# Changing a nanobody's interface with a DinB-like protein

The target was a DinB-like domain-containing protein from unclassified Acidobacteriota, and the sequence used may be a single domain of it. The site was a largely hydrophobic helical surface bordered by strands and loops.

Target: MHATIRRDIAEAAEAMTAEDFAFKPTPEVRSFGQLVGHVINANFFFCSQAKGEAAPATTNFERVAEKAALIKGLTDALAYCDTVYDSTTDANFNQAVTLPGFPGMNPKTATTRGTVLMFNTTHNNEHYGNVVVYLRLKGKVPPSTARARALKRQ

Starting nanobody (VHH): DVQLVESGGGLVQPGGSLRLSCAYSGSLSRSFVMDWYRQAPGKERELVAGIFIAGGGGADSTNYADSVKGRFTISRDSAKNTVYLQMNSLKPEDTAVYYCNALIFLDGQFYSYWGQGTQVTVSS

Backbone model:
Amino acid sequence: MHATIRRDIAEAAEAMTAEDFAFKPTPEVRSFGQLVGHVINANFFFCSQAKGEAAPATTNFERVAEKAALIKGLTDALAYCDTVYDSTTDANFNQAVTLPGFPGMNPKTATTRGTVLMFNTTHNNEHYGNVVVYLRLKGKVPPSTARARALKRQ
Amino acid sequence: DVQLVESGGGLVQPGGSLRLSCAYSGSLSRSFVMDWYRQAPGKERELVAGIFIAGGGGADSTNYADSVKGRFTISRDSAKNTVYLQMNSLKPEDTAVYYCNALIFLDGQFYSYWGQGTQVTVSS
Repeated sequence: MHATIRRDIAEAAEAMTAEDFAFKPTPEVRSFGQLVGHVINANFFFCSQAKGEAAPATTNFERVAEKAALIKGLTDALAYCDTVYDSTTDANFNQAVTLPGFPGMNPKTATTRGTVLMFNTTHNNEHYGNVVVYLRLKGKVPPSTARARALKRQ
Repeated sequence: DVQLVESGGGLVQPGGSLRLSCAYSGSLSRSFVMDWYRQAPGKERELVAGIFIAGGGGADSTNYADSVKGRFTISRDSAKNTVYLQMNSLKPEDTAVYYCNALIFLDGQFYSYWGQGTQVTVSS
């Protein structure tokens, strides 16, 4: 669900030090900061498409290096998405959304608000899986693990 | 590219049942959506039911138009690369051409693919 995964991502980003934001497990993959930036960009993209408006930010956050700026960007993107998820109801879940760049179909390809938001949730879960590896390599306990341990003690 | 082949349409009496099949093949993304749309004469194409297929072991998610909720069920058999629409308690207003649609997200872009359609006619 969106609320759980957005919390896990936000907490993971906070847990990594400013120095850790430059960390790459191998030269071929994103740095942690680039991974956070990718998540920011994707959340702005998916949620703005679901809402049918231009994204509120035009910055390419994969080019942002500083932890403070990335944390602000992540906070802003997640808050923006929260408003879109929170305003999604059974009545508008199937609301038509037109997506750009679709080959072989009529010029406007209909999908639904709910579908685009589910792509966003799935994308966040996919990249949180990547985030977990970075955290463990830097000796951090992933937020999802910490929460699961706390629930077992209840 | 993605190819979609629908089957299972036909003529049925009110209250009857049909099962539509959509066989899919080609270059799908890890997560993708299979939707059923329908278009009755003189009307716009409308969503009937959808299934979001979450890759990586996530649970699938289904959604339905209000007009078919409780009567239609979307399901899949991933071993056969097929999505089904079980249509029960059919009404004359369900008469339409039913289209299968696949929506994928790949390399930062959405791609949408449509089948040829299959006719469903509910009439006494």

None of these binders was made or assayed, so every structure and binding effect here is a prediction. Numbering is sequential along each chain, with no antibody scheme applied.

In the starting model, the nanobody's CDR loops covered target F45, F46, L99, T115, M118, F119 and T122, while its framework met target F93, N94 and A110. Each design altered the nanobody and was compared with the incumbent, the best design up to that point.

## F110W/S112G

In CDR3, F110 lay against target F45, F46, L99 and F119, and S112 rested on target T109. In the F110W/S112G variant, the predicted interaction was weakened. No reliable pose emerged. Tryptophan may have been too bulky, or glycine too flexible, and this design alone could not say which.

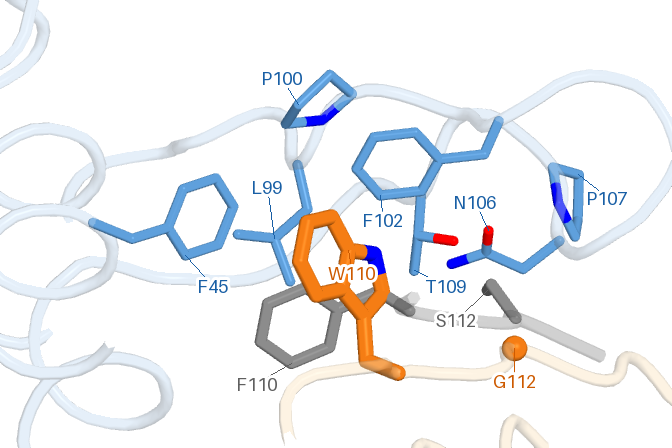
F110W/S112G near target F45, L99 and T109, with old side chains gray, new ones orange and target residues blue. Here and below, any dashes link polar atoms that lie close in one sampled model; only those that persist from model to model count as bonds in the text.

## S112Y

Here S112, the small neighbor of target T109, became tyrosine. The variant showed much poorer predicted binding. Its placement was uncertain, and a plausible reading is that a large ring had no room beside the target strand.

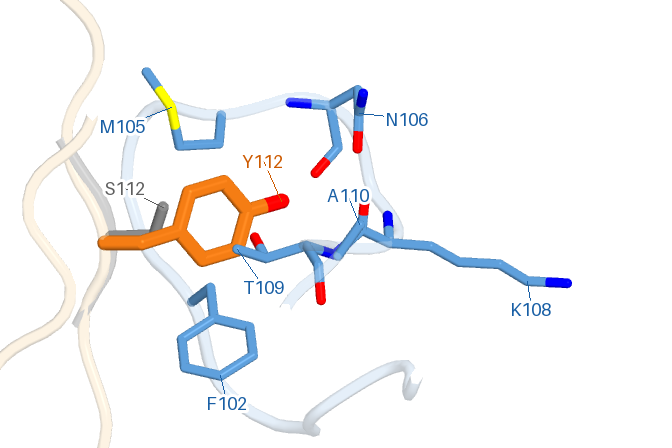
S112Y laid onto the incumbent's pose, near target M105, N106 and T109.

## S112G

The same serine beside target T109 became glycine, this time alone. Modelling placed S112G about level with the incumbent, which was retained. Glycine only grazed target N106 and T109, so the serine side chain apparently contributed little. That made F110W the likelier culprit in the first design.

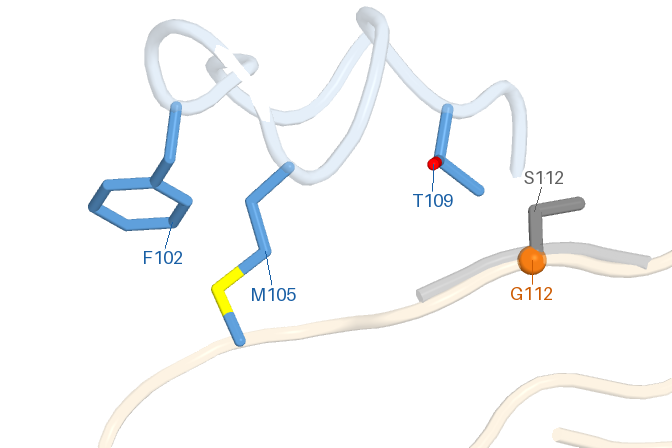
S112G with target F102, M105 and T109.

## R30S/F52Y

R30 in CDR1 just brushed target E126, while F52 in CDR2 sat on target M118, F119 and T122. In this variant, the binder's modelled hold was weaker. The complex had no dependable pose. Burying a hydroxyl could have been costly, as could losing a positive charge near E126.

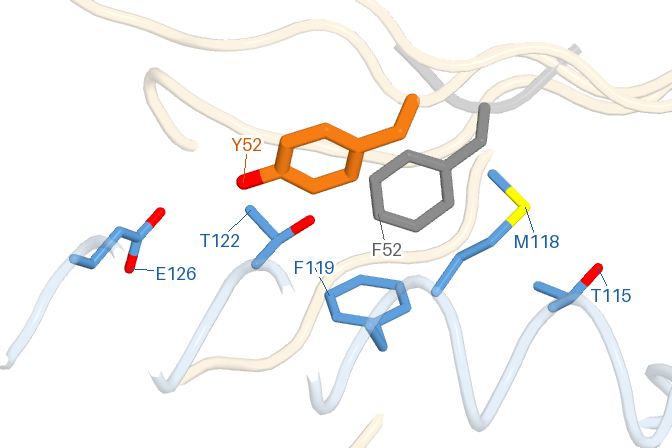
F52Y with target M118, F119 and T122.

## F105V

F105 in CDR3 pressed against target F46 and F119. The predicted interaction made by F105V lost strength against the incumbent. No clear binding geometry was found. Valine is hydrophobic but short, and probably could not replace a ring lying between aromatic partners.

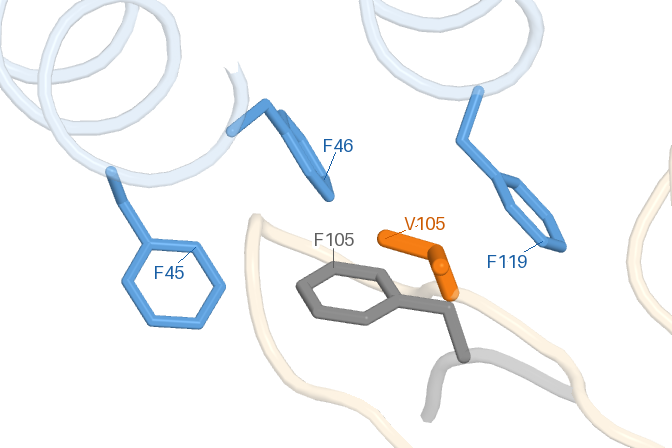
F105V with target F45, F46 and F119.

## F110V/Y111I

F110 covered target F45, F46, L99 and F119, whereas its CDR3 neighbor Y111 only skimmed target F102. With F110V/Y111I introduced, predicted affinity fell. The pose was unresolved. Shrinking the well-packed F110 was an obvious suspect, but Y111I could have contributed too.

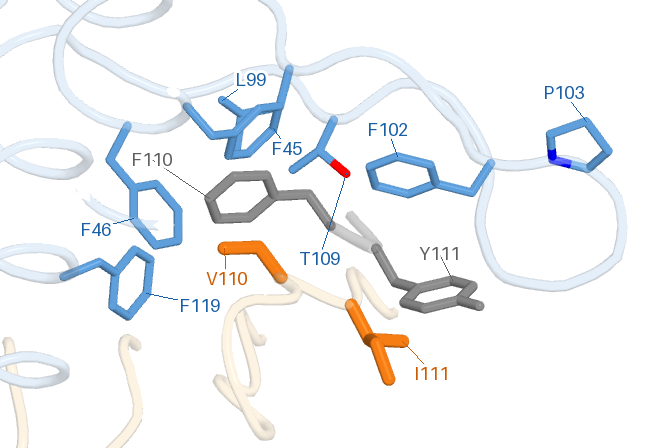
F110V/Y111I with target F45, F46, L99, F102 and F119.

## Y111D

Y111, with its light touch on target F102, became aspartate. In this variant, the computed interaction was greatly weakened. The nanobody could not be placed with confidence. So slight a contact does not explain the loss, though the tyrosine may have supported the shape of CDR3.

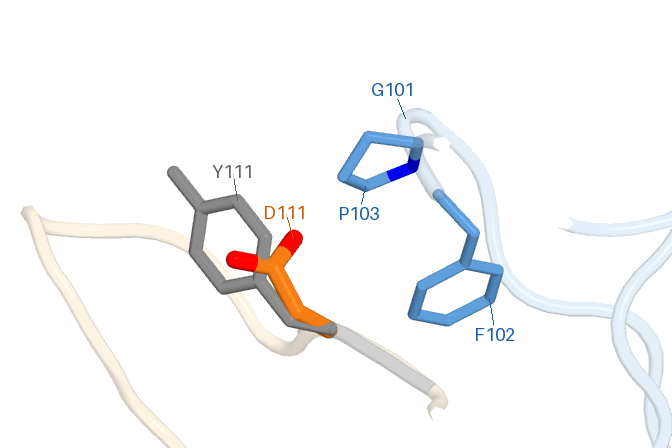
Y111D laid onto the incumbent's pose, near target G101, F102 and P103.

## G58R/Q109Y

Neither G58 in CDR2 nor Q109 in CDR3 had a consistent contact with the target. The G58R/Q109Y variant showed better predicted binding and became the incumbent. Y109 now lay against target F102 and P103, while R58 still had no stable partner. Aromatic rings pack well on phenylalanine and proline, so the added loop contact was a plausible source of the gain, although neither change was tried alone.

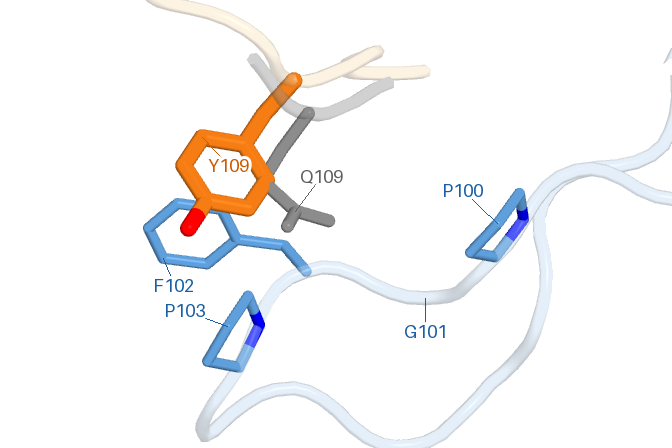
Q109Y beside target P100, G101, F102 and P103.

## S31R/F52W

S31 in CDR1 grazed target F119 and T122, and F52 rested on target M118 and F119. Modelling placed S31R/F52W below the incumbent. R31 settled against T122, and W52 covered M118, F119 and T122. The contacts did not account for the drop, since both new side chains touched more of the target.

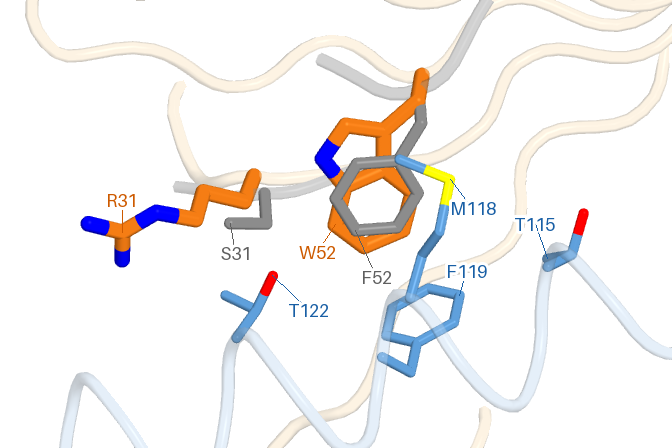
S31R/F52W with target T115, M118, F119 and T122.

## F105W/Y109I

In the incumbent, F105 met target F45, F46 and F119, and Y109 met target F102 and P103. In the F105W/Y109I variant, the binder's predicted hold was far weaker. No trustworthy pose remained. Tryptophan may have crowded the phenylalanine cluster, and isoleucine lacked the flat face that tyrosine offered the loop.

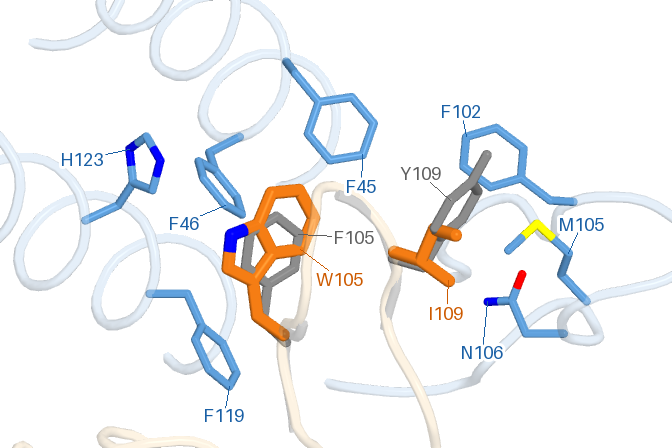
F105W/Y109I with target F45, F46, F102 and F119.

## I104Q

I104 in CDR3 made only glancing contact with target F119. The modelled interaction made by I104Q gained strength over the incumbent, and the change was carried forward. Q104 touched F119 just as lightly, so contacts did not explain the gain. Perhaps a polar side chain better suited a partly exposed position or the loop's conformation.

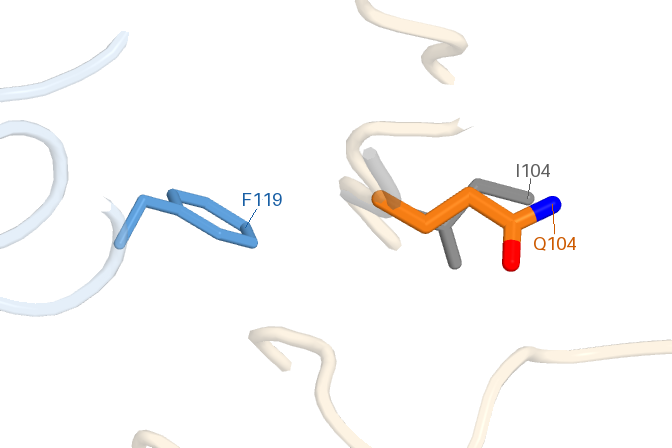
I104Q beside target F119.

## F105L

F105, still against target F45, F46 and F119, became leucine. With F105L introduced, predicted affinity fell. L105 kept F46 and F119 and reached target H123, but lost F45.

Nearby, binder F110 also left F45, binder Y111 came off target F102, and a backbone hydrogen bond to target N106 passed from binder S112 to F110. The phenylalanine at 105 seemed to position the rest of CDR3 as well as filling space.

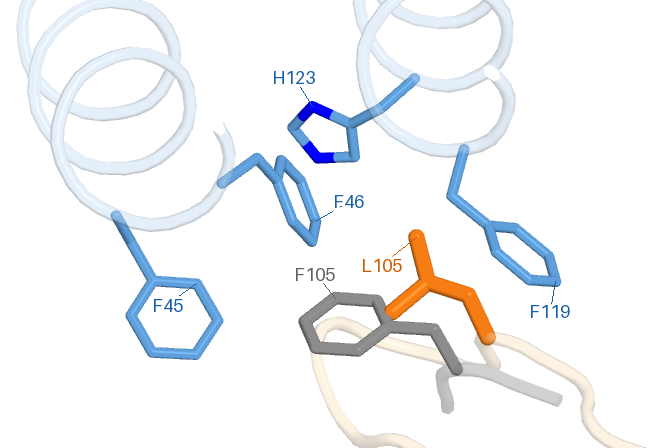
F105L with target F45, F46, F119 and H123.

## S31Y/M34I

Both changes were in CDR1, where S31 brushed target F119 and T122 and M34 had no lasting target contact. In the S31Y/M34I variant, the predicted interaction was strengthened, making this the new incumbent. Y31 lay across target F119, T122 and E126 and hydrogen-bonded to E126, while I34 stayed out of contact. Tyrosine plausibly suited this border between nonpolar and charged surface, though an indirect effect of M34I could not be excluded.

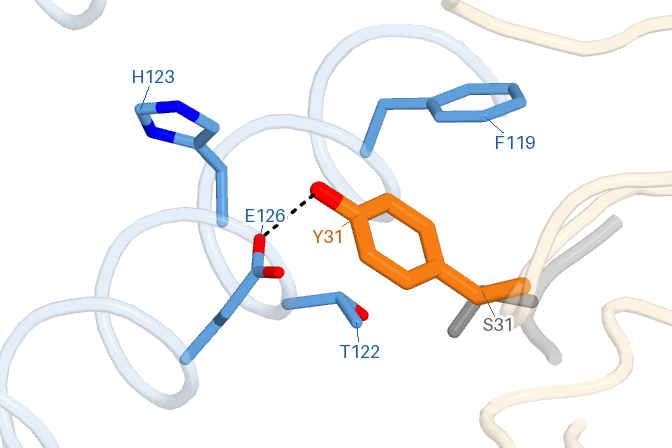
S31Y with target F119, T122, H123 and E126.

## A54G/F105S

A54 in CDR2 skimmed target T122, and F105 sat among target F45, F46 and F119. The A54G/F105S variant showed much poorer predicted binding. G54 lost touch with the target, S105 retained only F119, and binder Y31 no longer packed against target E126. A small polar residue at 105 probably left the aromatic cluster uncovered, and glycine may also have loosened CDR2.

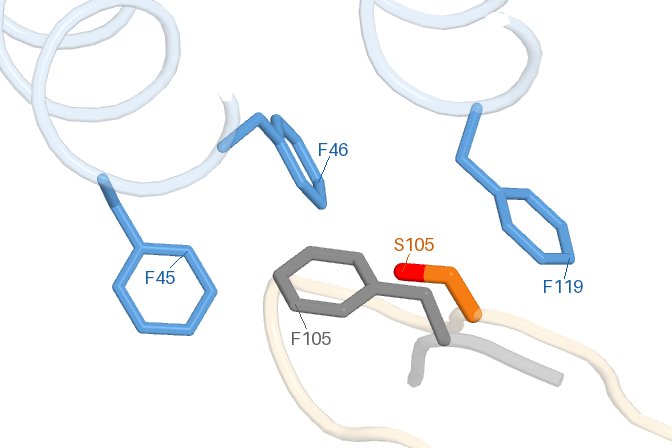
F105S with target F45, F46 and F119.

## F52L/Y111R

F52 spanned target M118, F119 and T122, while Y111 lightly touched target M105. Modelling placed F52L/Y111R far below the incumbent. L52 reached only M118, and R111 lay against target F102. Reduced coverage of the helix offered one explanation, and the loss of tyrosine at 111 another.

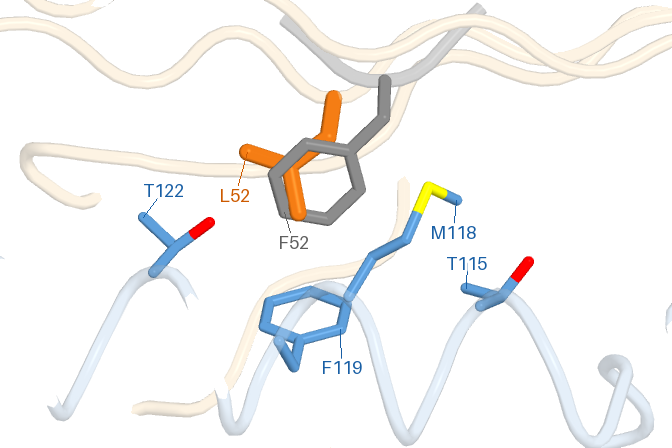
F52L with target T115, M118, F119 and T122.

## F32L/R58D

F32 in CDR1 had a marginal contact with target F119, as did R58 with target T122. In this variant, the binder's modelled hold was much weaker. No convincing pose was obtained. Such faint contacts explained little, but F32 may have braced CDR1, and the charge reversal at 58 may have been unfavorable.

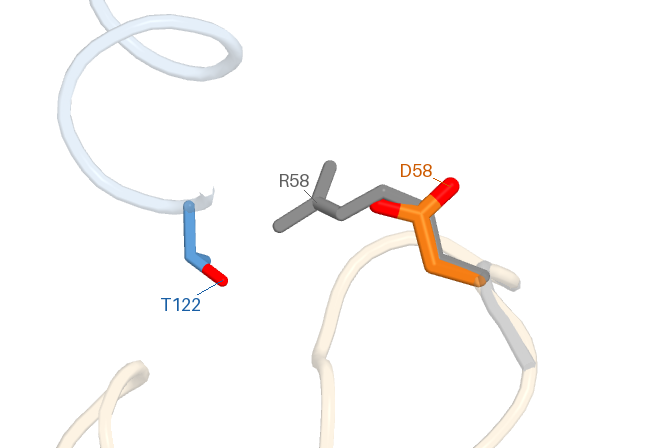
R58D laid onto the incumbent's pose, near target T122.

## R58N/L103I

R58 grazed target T122, and L103 in CDR3 nestled against target T111 and F119. The predicted interaction made by R58N/L103I lost a great deal of strength against the incumbent. The binding geometry became uncertain. Isoleucine branches closer to the backbone than leucine and may have fitted badly, but this design, like the previous one, also removed R58.

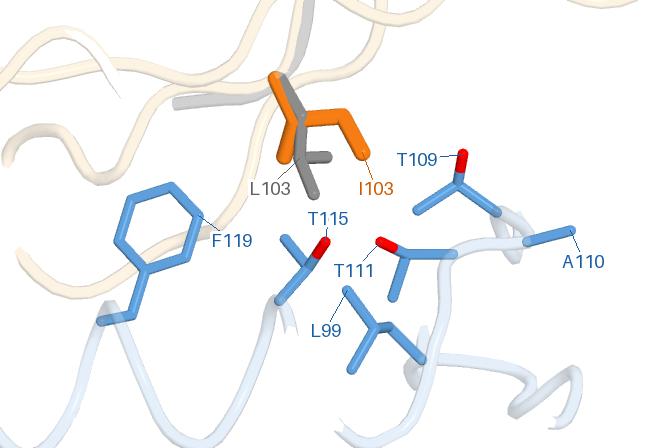
L103I laid onto the incumbent's pose, near target L99, T111, T115 and F119.

## F110N/Y111A

F110 lay against target F45, F46, L99 and F119, and Y111 just reached target M105. With F110N/Y111A introduced, predicted affinity fell sharply. The model gave no settled pose. Removing both rings probably cost hydrophobic packing and loop support, in unknown shares.

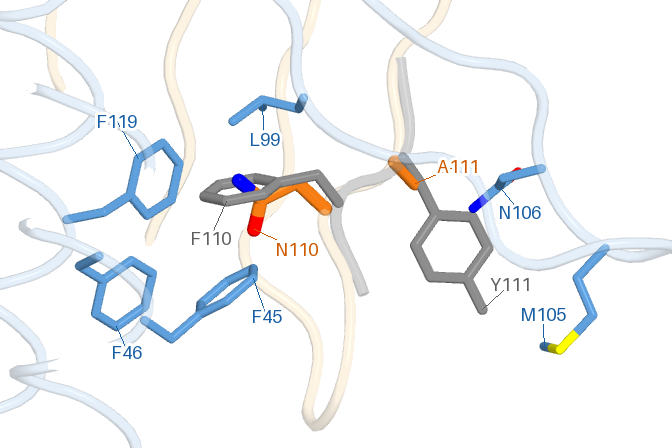
F110N/Y111A laid onto the incumbent's pose, near target F45, F46, L99, M105 and F119.

## The resulting design

The best design overall was the incumbent established by S31Y/M34I, carrying S31Y/M34I/G58R/I104Q/Q109Y relative to the start. Its predicted binding was far better than the starting nanobody's, although confidence in the modelled interface was only moderate.

Final sequence: DVQLVESGGGLVQPGGSLRLSCAYSGSLSRYFVIDWYRQAPGKERELVAGIFIAGGGRADSTNYADSVKGRFTISRDSAKNTVYLQMNSLKPEDTAVYYCNALQFLDGYFYSYWGQGTQVTVSS

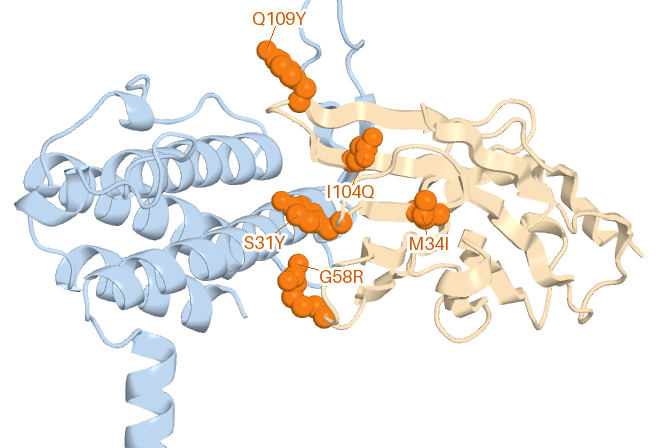
The whole final complex, with the target pale blue, the binder pale orange and side chains that differ from the start as orange spheres.

## What the predictions favored against this target

The predictions favored keeping a hydrophobic core around target F119. Binder F105 and F110 covered it together with target F45 and F46, F52 bridged it to target M118 and T122, and V33 and L103 filled in alongside. Every design that replaced one of these phenylalanines did worse, whether with a larger or a smaller residue. The evidence was cleanest at 105, where valine and leucine each lost as single changes, while 52 and 110 were only altered in pairs.

The favored designs added tyrosines at the rim, with Y31 reaching target E126 and Y109 meeting target F102, each introduced alongside another change. Glutamine was preferred to isoleucine at 104. Position 112 suited a small residue, serine or glycine, and disfavored tyrosine. The framework contacts from L47, N63 and Y64 to the target's F93–N94 loop persisted but were never varied.

The predictions argued against shrinking, enlarging or adding polarity to the core phenylalanines, and against treating light contacts as expendable. Every design that replaced Y111 did worse, as did the paired changes that removed R30, F32 or R58. The modelled gains came from leaving the core intact and changing positions that had made little or no contact.